Nanobody against a Flavobacterium lipid A phosphoethanolamine transferase: design notes

The target is a lipid A phosphoethanolamine transferase from an unclassified Flavobacterium, and the sequence used here may be only one domain of it. The binder is a nanobody of 122 residues, numbered sequentially along the chain. The structures are computed models, and every effect on binding described here comes from a computed interface score, not from an experiment.

Target sequence: MALILIIYRRYLWFSSLEYQSSFAGSNNRNTINTTLYENLLLRYFGKNWIGADIAFRYNATLDGFQNNSYLEFGRKFTPNNMFYIHPSVAFGGQKAYNYGIEVGILTLF

Starting nanobody: QVQLQESGGGLVQAGGSLRLSCAASGRTFNVDIMGWFRQAPGKEREFVAAVFVKSGSTYNADSVKGRFTISRDNAKNTVSLQMNSLKPEDTAVYYCAALVRHPGLIAPIEYWGQGTQVTVSS

Predicted structure:
Amino acid sequence: MALILIIYRRYLWFSSLEYQSSFAGSNNRNTINTTLYENLLLRYFGKNWIGADIAFRYNATLDGFQNNSYLEFGRKFTPNNMFYIHPSVAFGGQKAYNYGIEVGILTLF
Amino acid sequence: QVQLQESGGGLVQAGGSLRLSCAASGRTFNVDIMGWFRQAPGKEREFVAAVFVKSGSTYNADSVKGRFTISRDNAKNTVSLQMNSLKPEDTAVYYCAALVRHPGLIAPIEYWGQGTQVTVSS
Repeated sequence: MALILIIYRRYLWFSSLEYQSSFAGSNNRNTINTTLYENLLLRYFGKNWIGADIAFRYNATLDGFQNNSYLEFGRKFTPNNMFYIHPSVAFGGQKAYNYGIEVGILTLF
Repeated sequence: QVQLQESGGGLVQAGGSLRLSCAASGRTFNVDIMGWFRQAPGKEREFVAAVFVKSGSTYNADSVKGRFTISRDNAKNTVSLQMNSLKPEDTAVYYCAALVRHPGLIAPIEYWGQGTQVTVSS
């Protein structure tokens, strides 16, 4: 279920609840059975934005949480090119990492 | 990689109706939100209405609630805006937009159409 609450001036707030389930094929051993609750908030300043996201993920196969939170800063240089940086932290008993940072350029063709 | 083409704009008298359409093409399977924005001369672009592709839930700006209805035709990848009880202040260029979540970003990727003129005469 996806829920959007507000597009107001320079803000975007999005909240969602999603269940993902797959049968791993007999060969793949990847069983997906997760519930995800996510909230994100963005604020735009011209071609720039800052955002925050927090996601709570319960993995039923591992019987544990794989949560994370992101901050994001970005800037559009052209309609098709943007720079971003988003540090993150993971938390929960079944987390896959402790913290990370990604910096990059995204180009749309 | 989403291309948007608007149609249905034109001149209409106050109190009349128009139906705008937006056809999406390209890699449309990842589109999360489609919607309409408008920009009157000398004003900032403002939100009009949006639909969530997966759930079908809709959201309208307060200024158009009860008069405008957004709908989506899943089979044709089109979004429509039915505009009723039109007022001179609805005069603007209307833009179709599509929002796509990219796995590596919090901010969605925005695709925009070229716009279609709606003029409401008194």

In its modelled pose, the starting design leans on the target mainly through CDR3, which lies against a surface built largely of β-strands. Binder Ile106 sits at the center, among target Leu40, Leu42, Ala52, Asp53, Tyr70 and Glu72, and its backbone hydrogen-bonds to Glu72. Next to it, Ala107 rests on target Leu42 and Trp49, and Leu105 on Glu72, Tyr84 and Leu106. Arg101 forms a salt bridge with target Glu38, and the backbone of Gly104 bonds to His86. Outside CDR3, Phe52 in CDR2 meets target Phe14, and framework Gln1 reaches Phe109. Each design below is compared with the best design so far, which at first is this one.

1. This design carries S55E and Y59D, both in CDR2. Ser55 has no lasting contact with the target, and Tyr59 only grazes target Leu5. If S55E and Y59D go ahead, the best design so far is predicted to be roughly matched as a binder of the target, and it stays in place. Glu55 now lies against target Met1, and its side chain hydrogen-bonds to the backbone of Ala2, while Asp59 brushes Leu5 and Ile6. The new polar contact may offset the loss of the aromatic ring, but the two mutations are not separated.

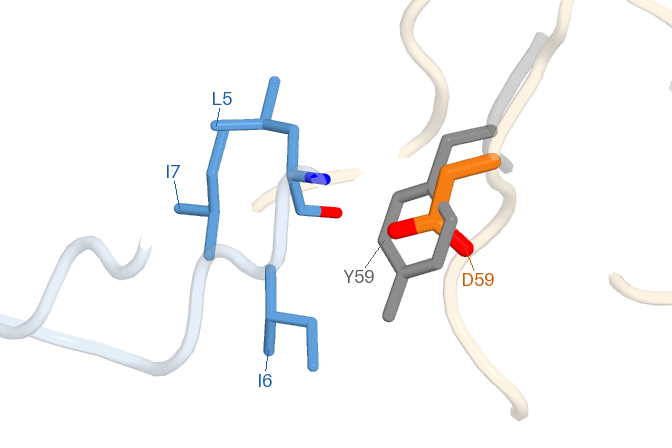
Close-up of Y59D, with the old side chain in gray, the new one in orange and target residues Leu5, Ile6 and Ile7 in blue. Dashes in these pictures mark polar contacts in a single prediction; the description keeps to bonds found in a majority of the models.

2. The mutations here are P108G and E110T, both late in CDR3. Pro108 makes light contact with target Leu12, Leu42 and Tyr44, and Glu110 does the same with Tyr44 and Lys76. On the matter of P108G and E110T, predicted binding suffers badly, and the best design so far is kept. The model finds no placement of the binder it can trust, so there are no new contacts to read. Glycine has no side chain to offer the nonpolar target residues, which may contribute, though the share of each mutation is unknown.

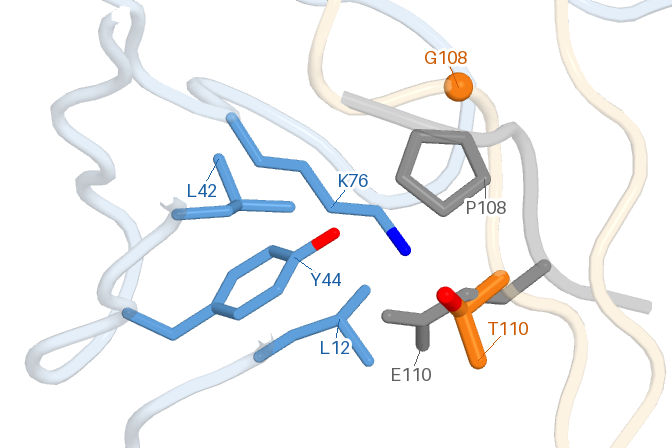
Close-up of P108G and E110T, with target residues Leu12, Leu42, Tyr44 and Lys76.

3. S57N is the only mutation in this design. Ser57 is in CDR2 and has no lasting contact with the target. S57N leaves the predicted hold of the binder on the target about as it was, and the best design so far does not change. Asn57 has no lasting contact either, which fits the flat result: swapping one small polar residue for another matters little where neither touches the target.

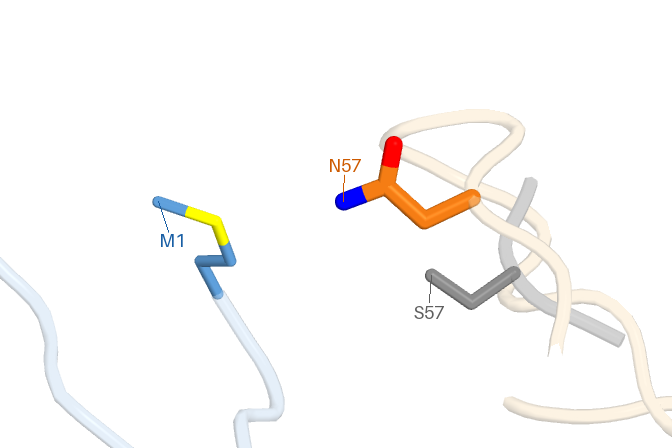
Close-up of S57N, with target residue Met1.

4. This design combines S57N with two CDR3 mutations, A107L and P108F. Ser57 is still without a contact, Ala107 rests on target Leu42 and Trp49 with a backbone hydrogen bond to Glu72, and Pro108 grazes Leu12, Leu42 and Tyr44. Carrying S57N, A107L and P108F, the binder forms an interaction with the target that is predicted to be far stronger than that of the best design so far, and it takes over that place. Phe108 now packs against target Leu12, Phe14, Leu40 and Leu42, and its backbone bonds to Tyr44. Leu107 keeps Trp49 and the backbone bond to Glu72, while Asn57 just reaches Ala2. Elsewhere, binder Arg101 adds a salt bridge with target Asp53, Tyr59 settles on Leu5, and Leu105 meets His86. The large nonpolar ring at 108 probably suits its greasy surroundings. S57N alone changes little in design 3, but A107L and P108F are not told apart.

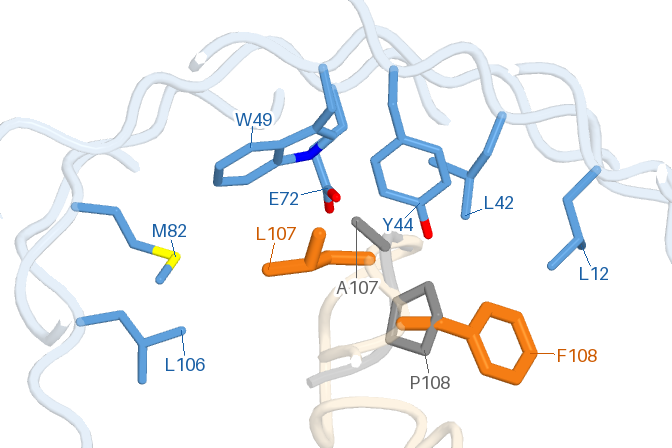
Close-up of A107L and P108F, with target residues Leu12, Leu42, Tyr44, Trp49, Glu72, Met82 and Leu106.

5. Here F108L and I109T change neighboring CDR3 positions. Phe108 fills the space between target Leu12, Phe14, Leu40 and Leu42, with its backbone bonded to Tyr44, and Ile109 touches target Met82 and Leu108. If F108L and I109T go ahead, the best design so far is predicted to remain the better binder of the target, so it is kept. Leu108 holds on to target Leu12, Leu42 and the backbone bond, but Thr109 has no lasting contact. Some framework and CDR1 contacts shift as well, with gains and losses. Less nonpolar surface at both positions is a likely reason, and the pair cannot be split.

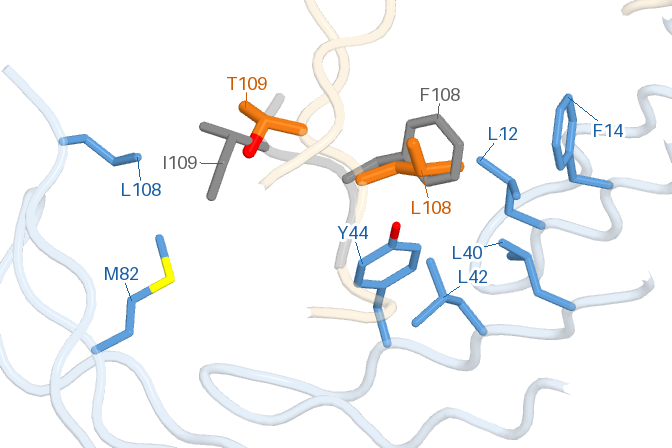
Close-up of F108L and I109T, with target residues Leu12, Phe14, Leu40, Leu42, Tyr44, Met82 and Leu108.

6. The mutations are F52Y and K54S in CDR2 and I106T in CDR3. Phe52 lies on target Ala2, Leu5 and Phe14, and Lys54 touches nothing steadily. Ile106 is surrounded by target Leu40, Leu42, Gly51, Ala52, Asp53, Tyr70 and Glu72, and its backbone bonds to Glu72. On the matter of F52Y, K54S and I106T, predicted binding suffers, and the best design so far stands. Tyr52 touches target Met1, Ala2 and Phe14, and Ser54 is still free. Thr106 keeps the backbone bond and adds a second hydrogen bond to Glu72, but of its other neighbors only Gly51 remains. Threonine is smaller and more polar than isoleucine, so lost nonpolar contact may outweigh the added bond, although three mutations share the result.

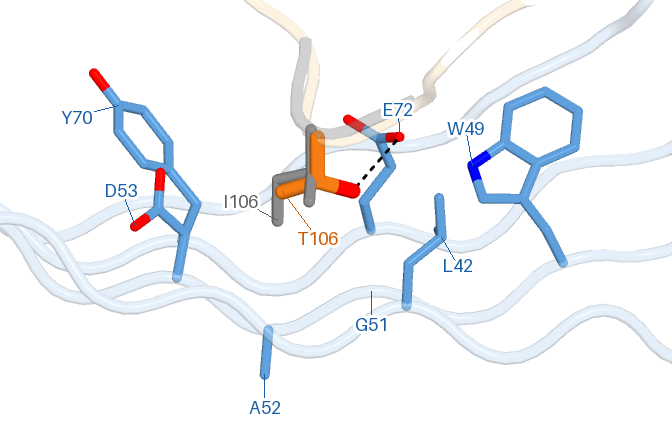
Close-up of I106T, with target residues Leu42, Trp49, Gly51, Ala52, Asp53, Tyr70 and Glu72.

7. H102S, L107R and I109T are all in CDR3. His102 sits against target Leu106, Leu107 against Trp49 with a backbone bond to Glu72, and Ile109 against Met82 and Leu108. H102S, L107R and I109T leave the predicted hold of the binder on the target looser than in the best design so far, which is not replaced. Ser102 only skims Leu106, and Thr109 keeps Leu108 but not Met82. Arg107 retains Trp49 and the backbone bond, and also gains Met82. With so many contacts surviving, the cost may lie in putting polar or charged groups on a largely nonpolar surface, but no single mutation can be blamed.

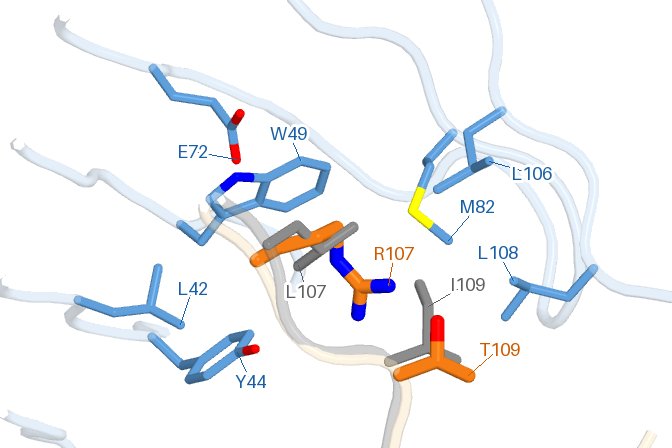
Close-up of L107R and I109T, with target residues Leu42, Tyr44, Trp49, Glu72, Met82, Leu106 and Leu108.

8. F108N is made alone. Phe108 packs among target Leu12, Phe14, Leu40 and Leu42, and its backbone bonds to Tyr44. Carrying F108N, the binder forms an interaction with the target that is predicted to be far weaker than that of the best design so far, which is retained. The model no longer places the binder reliably, so the contacts of Asn108 cannot be described. Asparagine is smaller and polar, and probably a poor partner for this cluster of nonpolar side chains.

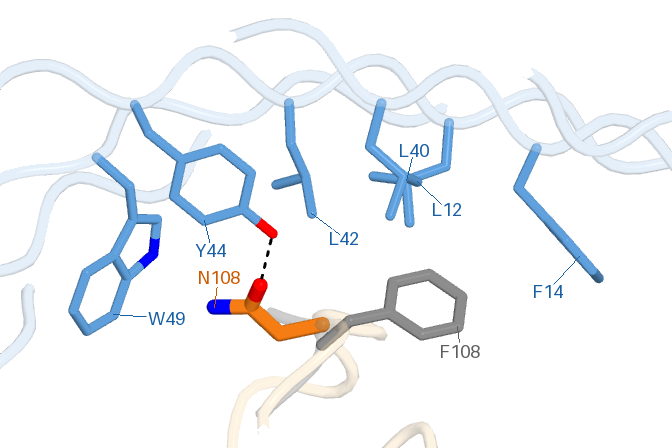
Close-up of F108N, with target residues Leu12, Phe14, Leu40, Leu42, Tyr44 and Trp49.

9. F52L is a single mutation in CDR2, where Phe52 lies on target Ala2, Leu5 and Phe14. If F52L goes ahead, the best design so far is predicted to be outperformed as a binder of the target, and this design replaces it. Leu52 touches only Ala2, while binder Gln1, far away in sequence, gains a hydrogen bond to target Asn80. The mutated position itself makes fewer contacts than before, so the contacts do not clearly explain the gain.

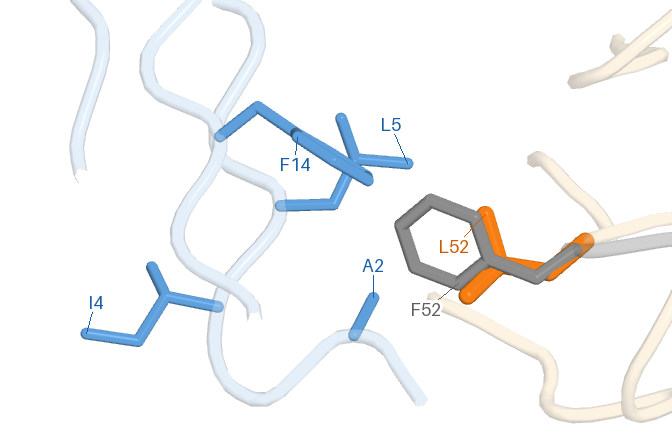
Close-up of F52L, with target residues Ala2, Ile4, Leu5 and Phe14.

10. K54S is tested by itself. Lys54, in CDR2, has no lasting contact with the target. On the matter of K54S, predicted binding is essentially unaffected, and the best design so far keeps its lysine. Ser54 makes no contact either, so the charge lost here was probably doing little at the interface.

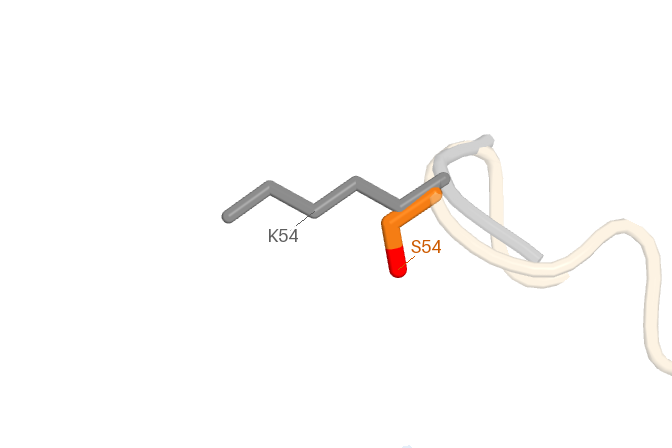
Close-up of K54S, where no target residue is close enough to be drawn.

11. This design pairs L52R in CDR2 with E110I in CDR3. Leu52 touches target Ala2, and Glu110 rests on Tyr44. L52R and E110I leave the predicted hold of the binder on the target tighter than before, and this becomes the best design so far. Arg52 lies on target Leu3 and Glu18 and forms a salt bridge with Glu18, while Ile110 packs against Ile7, Leu12 and Tyr44. Around them, Gln1 reaches target Leu108, Phe37 gains Leu5, and Ile33 moves from Leu5 to Phe14, while Phe47 loses Ile7 and Tyr59 loses Leu5. Opposite charges at 52 and a nonpolar side chain at 110 both suit their new neighbors, but how much each adds is not known.

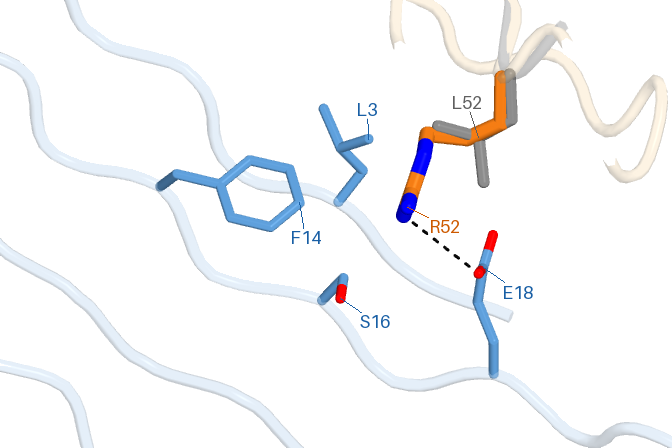
Close-up of L52R, with the old binder laid onto the new pose and target residues Leu3, Phe14, Ser16 and Glu18.

12. L105R and L107W enlarge two CDR3 side chains. Leu105 packs on target Glu72 and Tyr84, and Leu107 on Trp49 and Met82, with its backbone bonded to Glu72. Carrying L105R and L107W, the binder forms an interaction with the target that is predicted to be far weaker than that of the best design so far, which stays. Yet Arg105 forms salt bridges with target Glu72 and Glu102 and a hydrogen bond to Tyr84, and Trp107 touches Tyr44, Trp49, Met82, Leu106 and Leu108. Three contacts are lost elsewhere: Gln1 with target Leu108, Phe47 with Leu5 and Arg52 with Leu3. The contacts at the mutated positions grow while the prediction falls, so they do not explain the result.

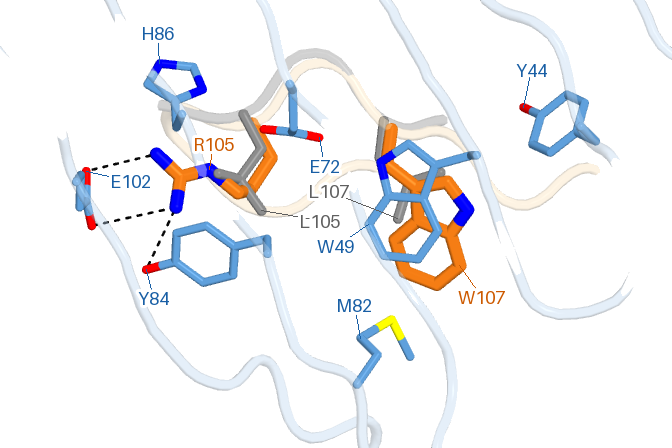
Close-up of L105R and L107W, with target residues Tyr44, Trp49, Glu72, Met82, Tyr84, His86 and Glu102.

13. The mutations are R52F and N57S in CDR2 and I110L in CDR3. Arg52 forms its salt bridge with target Glu18 and also touches Leu3, Asn57 hydrogen-bonds to the same Glu18, and Ile110 packs on Ile7, Leu12 and Tyr44. If R52F, N57S and I110L go ahead, the best design so far is predicted to be the better binder of the target by a wide margin, and it is kept. Phe52 returns to target Ala2, Leu5 and Phe14, Ser57 touches nothing steadily, and Leu110 keeps only Tyr44. Glu18 loses both of these polar partners, a plausible cause, though the three mutations are not separated.

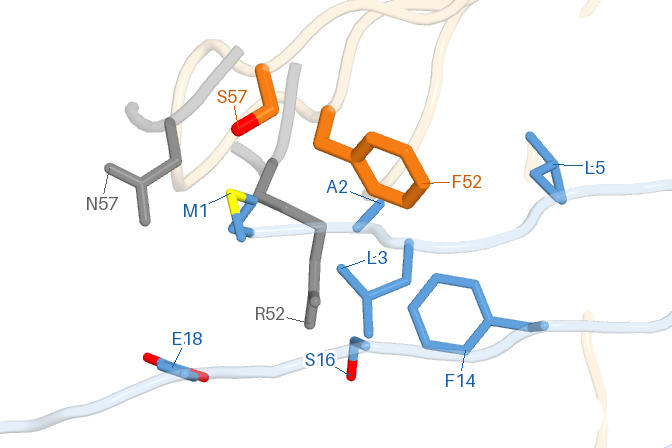
Close-up of R52F and N57S, with target residues Met1, Ala2, Leu3, Leu5, Phe14, Ser16 and Glu18.

14. L105V and I110V each trim a CDR3 side chain. Leu105 lies on target Glu72 and Tyr84, and Ile110 on Ile7, Leu12 and Tyr44. On the matter of L105V and I110V, predicted binding is largely unaffected, and the best design so far remains. Val105 touches target Tyr84 and Leu106, and Val110 only Ile7. Both positions stay nonpolar, which may be why the smaller side chains are tolerated.

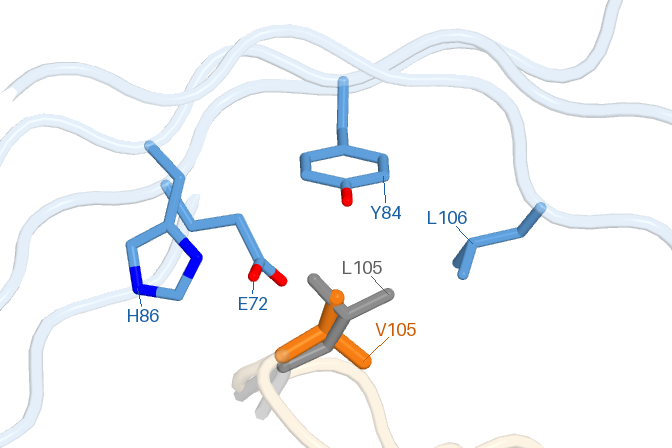
Close-up of L105V, with target residues Glu72, Tyr84, His86 and Leu106.

15. I106D changes the central CDR3 residue alone. Ile106 packs on target Leu40, Leu42, Gly51, Ala52, Asp53, Tyr70, Leu71 and Glu72, with a backbone bond to Glu72. I106D leaves the predicted hold of the binder on the target much looser than in the best design so far, which is unchanged. No dependable pose emerges, so Asp106 has no contacts to report. A negative charge probably fits badly among nonpolar residues, with the acidic Asp53 and Glu72 also close by.

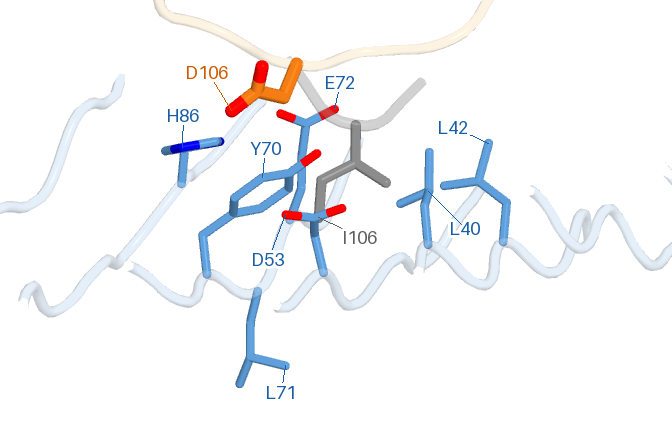
Close-up of I106D, with target residues Leu40, Leu42, Asp53, Tyr70, Leu71, Glu72 and His86.

16. This design carries S55T in CDR2 with R101F and L107A in CDR3. Ser55 brushes target Glu18, Arg101 forms salt bridges with Glu38 and Asp53, and Leu107 packs on Trp49 and Met82 with a backbone bond to Glu72. Carrying S55T, R101F and L107A, the binder forms an interaction with the target that is predicted to be far weaker than that of the best design so far, which holds its place. Again the model cannot settle the pose. Phenylalanine has no charge to pair with the two acidic target residues, a likely factor, but the mutations are tested only together.

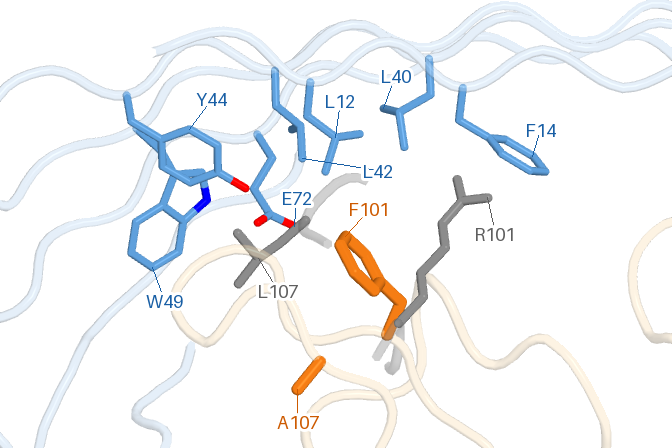
Close-up of R101F and L107A, with target residues Leu12, Phe14, Leu40, Leu42, Tyr44, Trp49 and Glu72.

17. G104L is a single CDR3 mutation. Gly104 meets the target through its backbone, which hydrogen-bonds to His86. If G104L goes ahead, the best design so far is predicted to be more or less matched as a binder of the target, and it is not replaced. Leu104 keeps the backbone bond, and its side chain adds no listed contact. Gln1 loses target Asn80 and Leu108, and Arg101 loses its salt bridge with Asp53, while Leu105 gains Leu106. The surviving backbone bond may help to explain the small change.

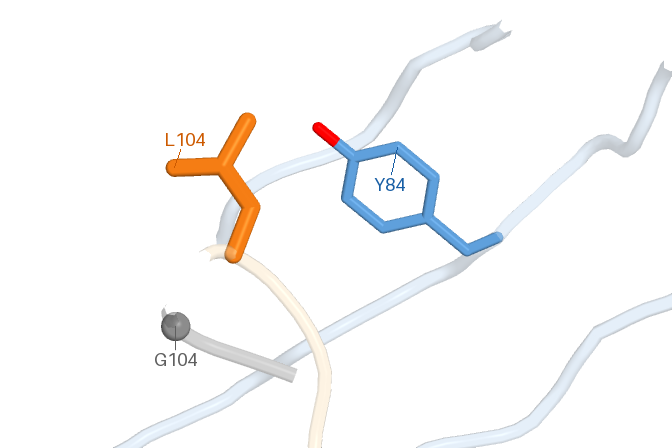
Close-up of G104L, with target residue Tyr84.

18. The mutations are R52L in CDR2 with G104D and L105V in CDR3. Arg52 pairs with target Glu18 and touches Leu3, the backbone of Gly104 bonds to His86, and Leu105 packs on Glu72 and Tyr84. On the matter of R52L, G104D and L105V, predicted binding suffers, and the best design so far is kept. Leu52 touches only target Ala2, whereas Asp104 keeps the backbone bond and Val105 keeps both of its neighbors. The lost salt bridge with Glu18 is a reasonable suspect, but G104D is never tested alone.

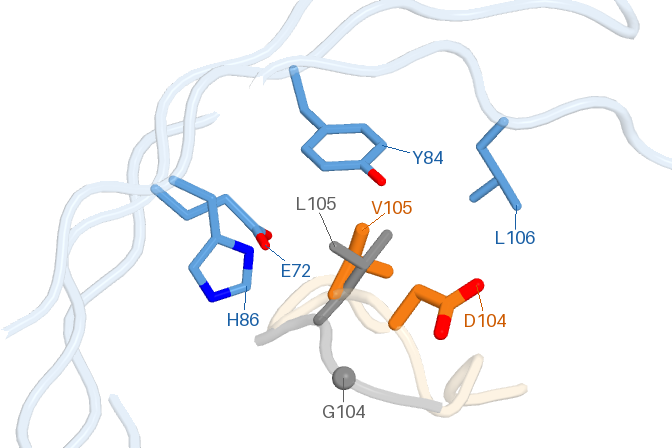
Close-up of G104D and L105V, with target residues Glu72, Tyr84, His86 and Leu106.

19. I110V is made alone in CDR3, where Ile110 packs on target Ile7, Leu12 and Tyr44. I110V leaves the predicted hold of the binder on the target about as it was, and the best design so far keeps its isoleucine. Val110 touches only Ile7. It is smaller but still nonpolar, which seems to be enough here.

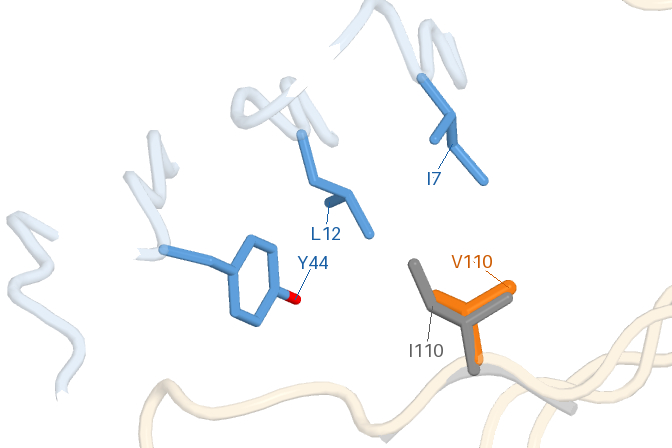
Close-up of I110V, with target residues Ile7, Leu12 and Tyr44.

The overall best is design 11, predicted to bind far better than the starting nanobody. It differs from the start by F52R, S57N, A107L, P108F and E110I.

Final nanobody: QVQLQESGGGLVQAGGSLRLSCAASGRTFNVDIMGWFRQAPGKEREFVAAVRVKSGNTYNADSVKGRFTISRDNAKNTVSLQMNSLKPEDTAVYYCAALVRHPGLILFIIYWGQGTQVTVSS

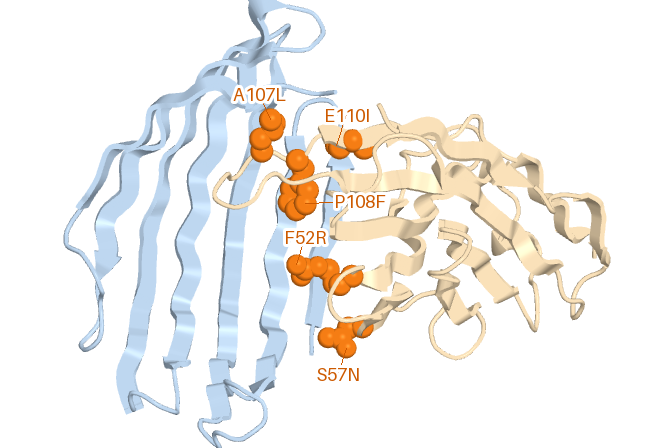
The whole final complex, with the target in pale blue, the binder in pale orange and the side chains that differ from the start as orange spheres.

What this target wants from a binder

The predictions favor a nonpolar CDR3 ridge, flanked by positive charges that meet the target's acidic residues. Position 106 is the center of it and calls for a nonpolar side chain such as isoleucine: aspartate alone is predicted to be very damaging, and threonine appears only in a weaker design. Position 108 favors a large aromatic ring against target Leu12, Phe14, Leu40 and Leu42. Asparagine there is strongly disfavored, and leucine, tested only alongside I109T, also does less well.

Position 110 accepts isoleucine or valine, and 105 appears to accept leucine or valine. At 107, leucine is part of the best design, while arginine, tryptophan and alanine occur only in weaker combinations, so its exact needs remain open. The same caution applies to 109, where threonine appears twice, each time in a weaker design with other changes. Position 104 works through its backbone and tolerates leucine.

For charge, the predictions favor arginine at 101, facing target Glu38 and Asp53, and arginine at 52, facing Glu18, where Asn57 can add a hydrogen bond. Both arginines are replaced only in company, so their individual worth is inferred. Position 54 seems free to vary. What to avoid above all is a polar or acidic side chain in the nonpolar center. Nor is adding contacts a safe goal in itself: design 12 gains them at its mutated positions and is still predicted to bind far less well.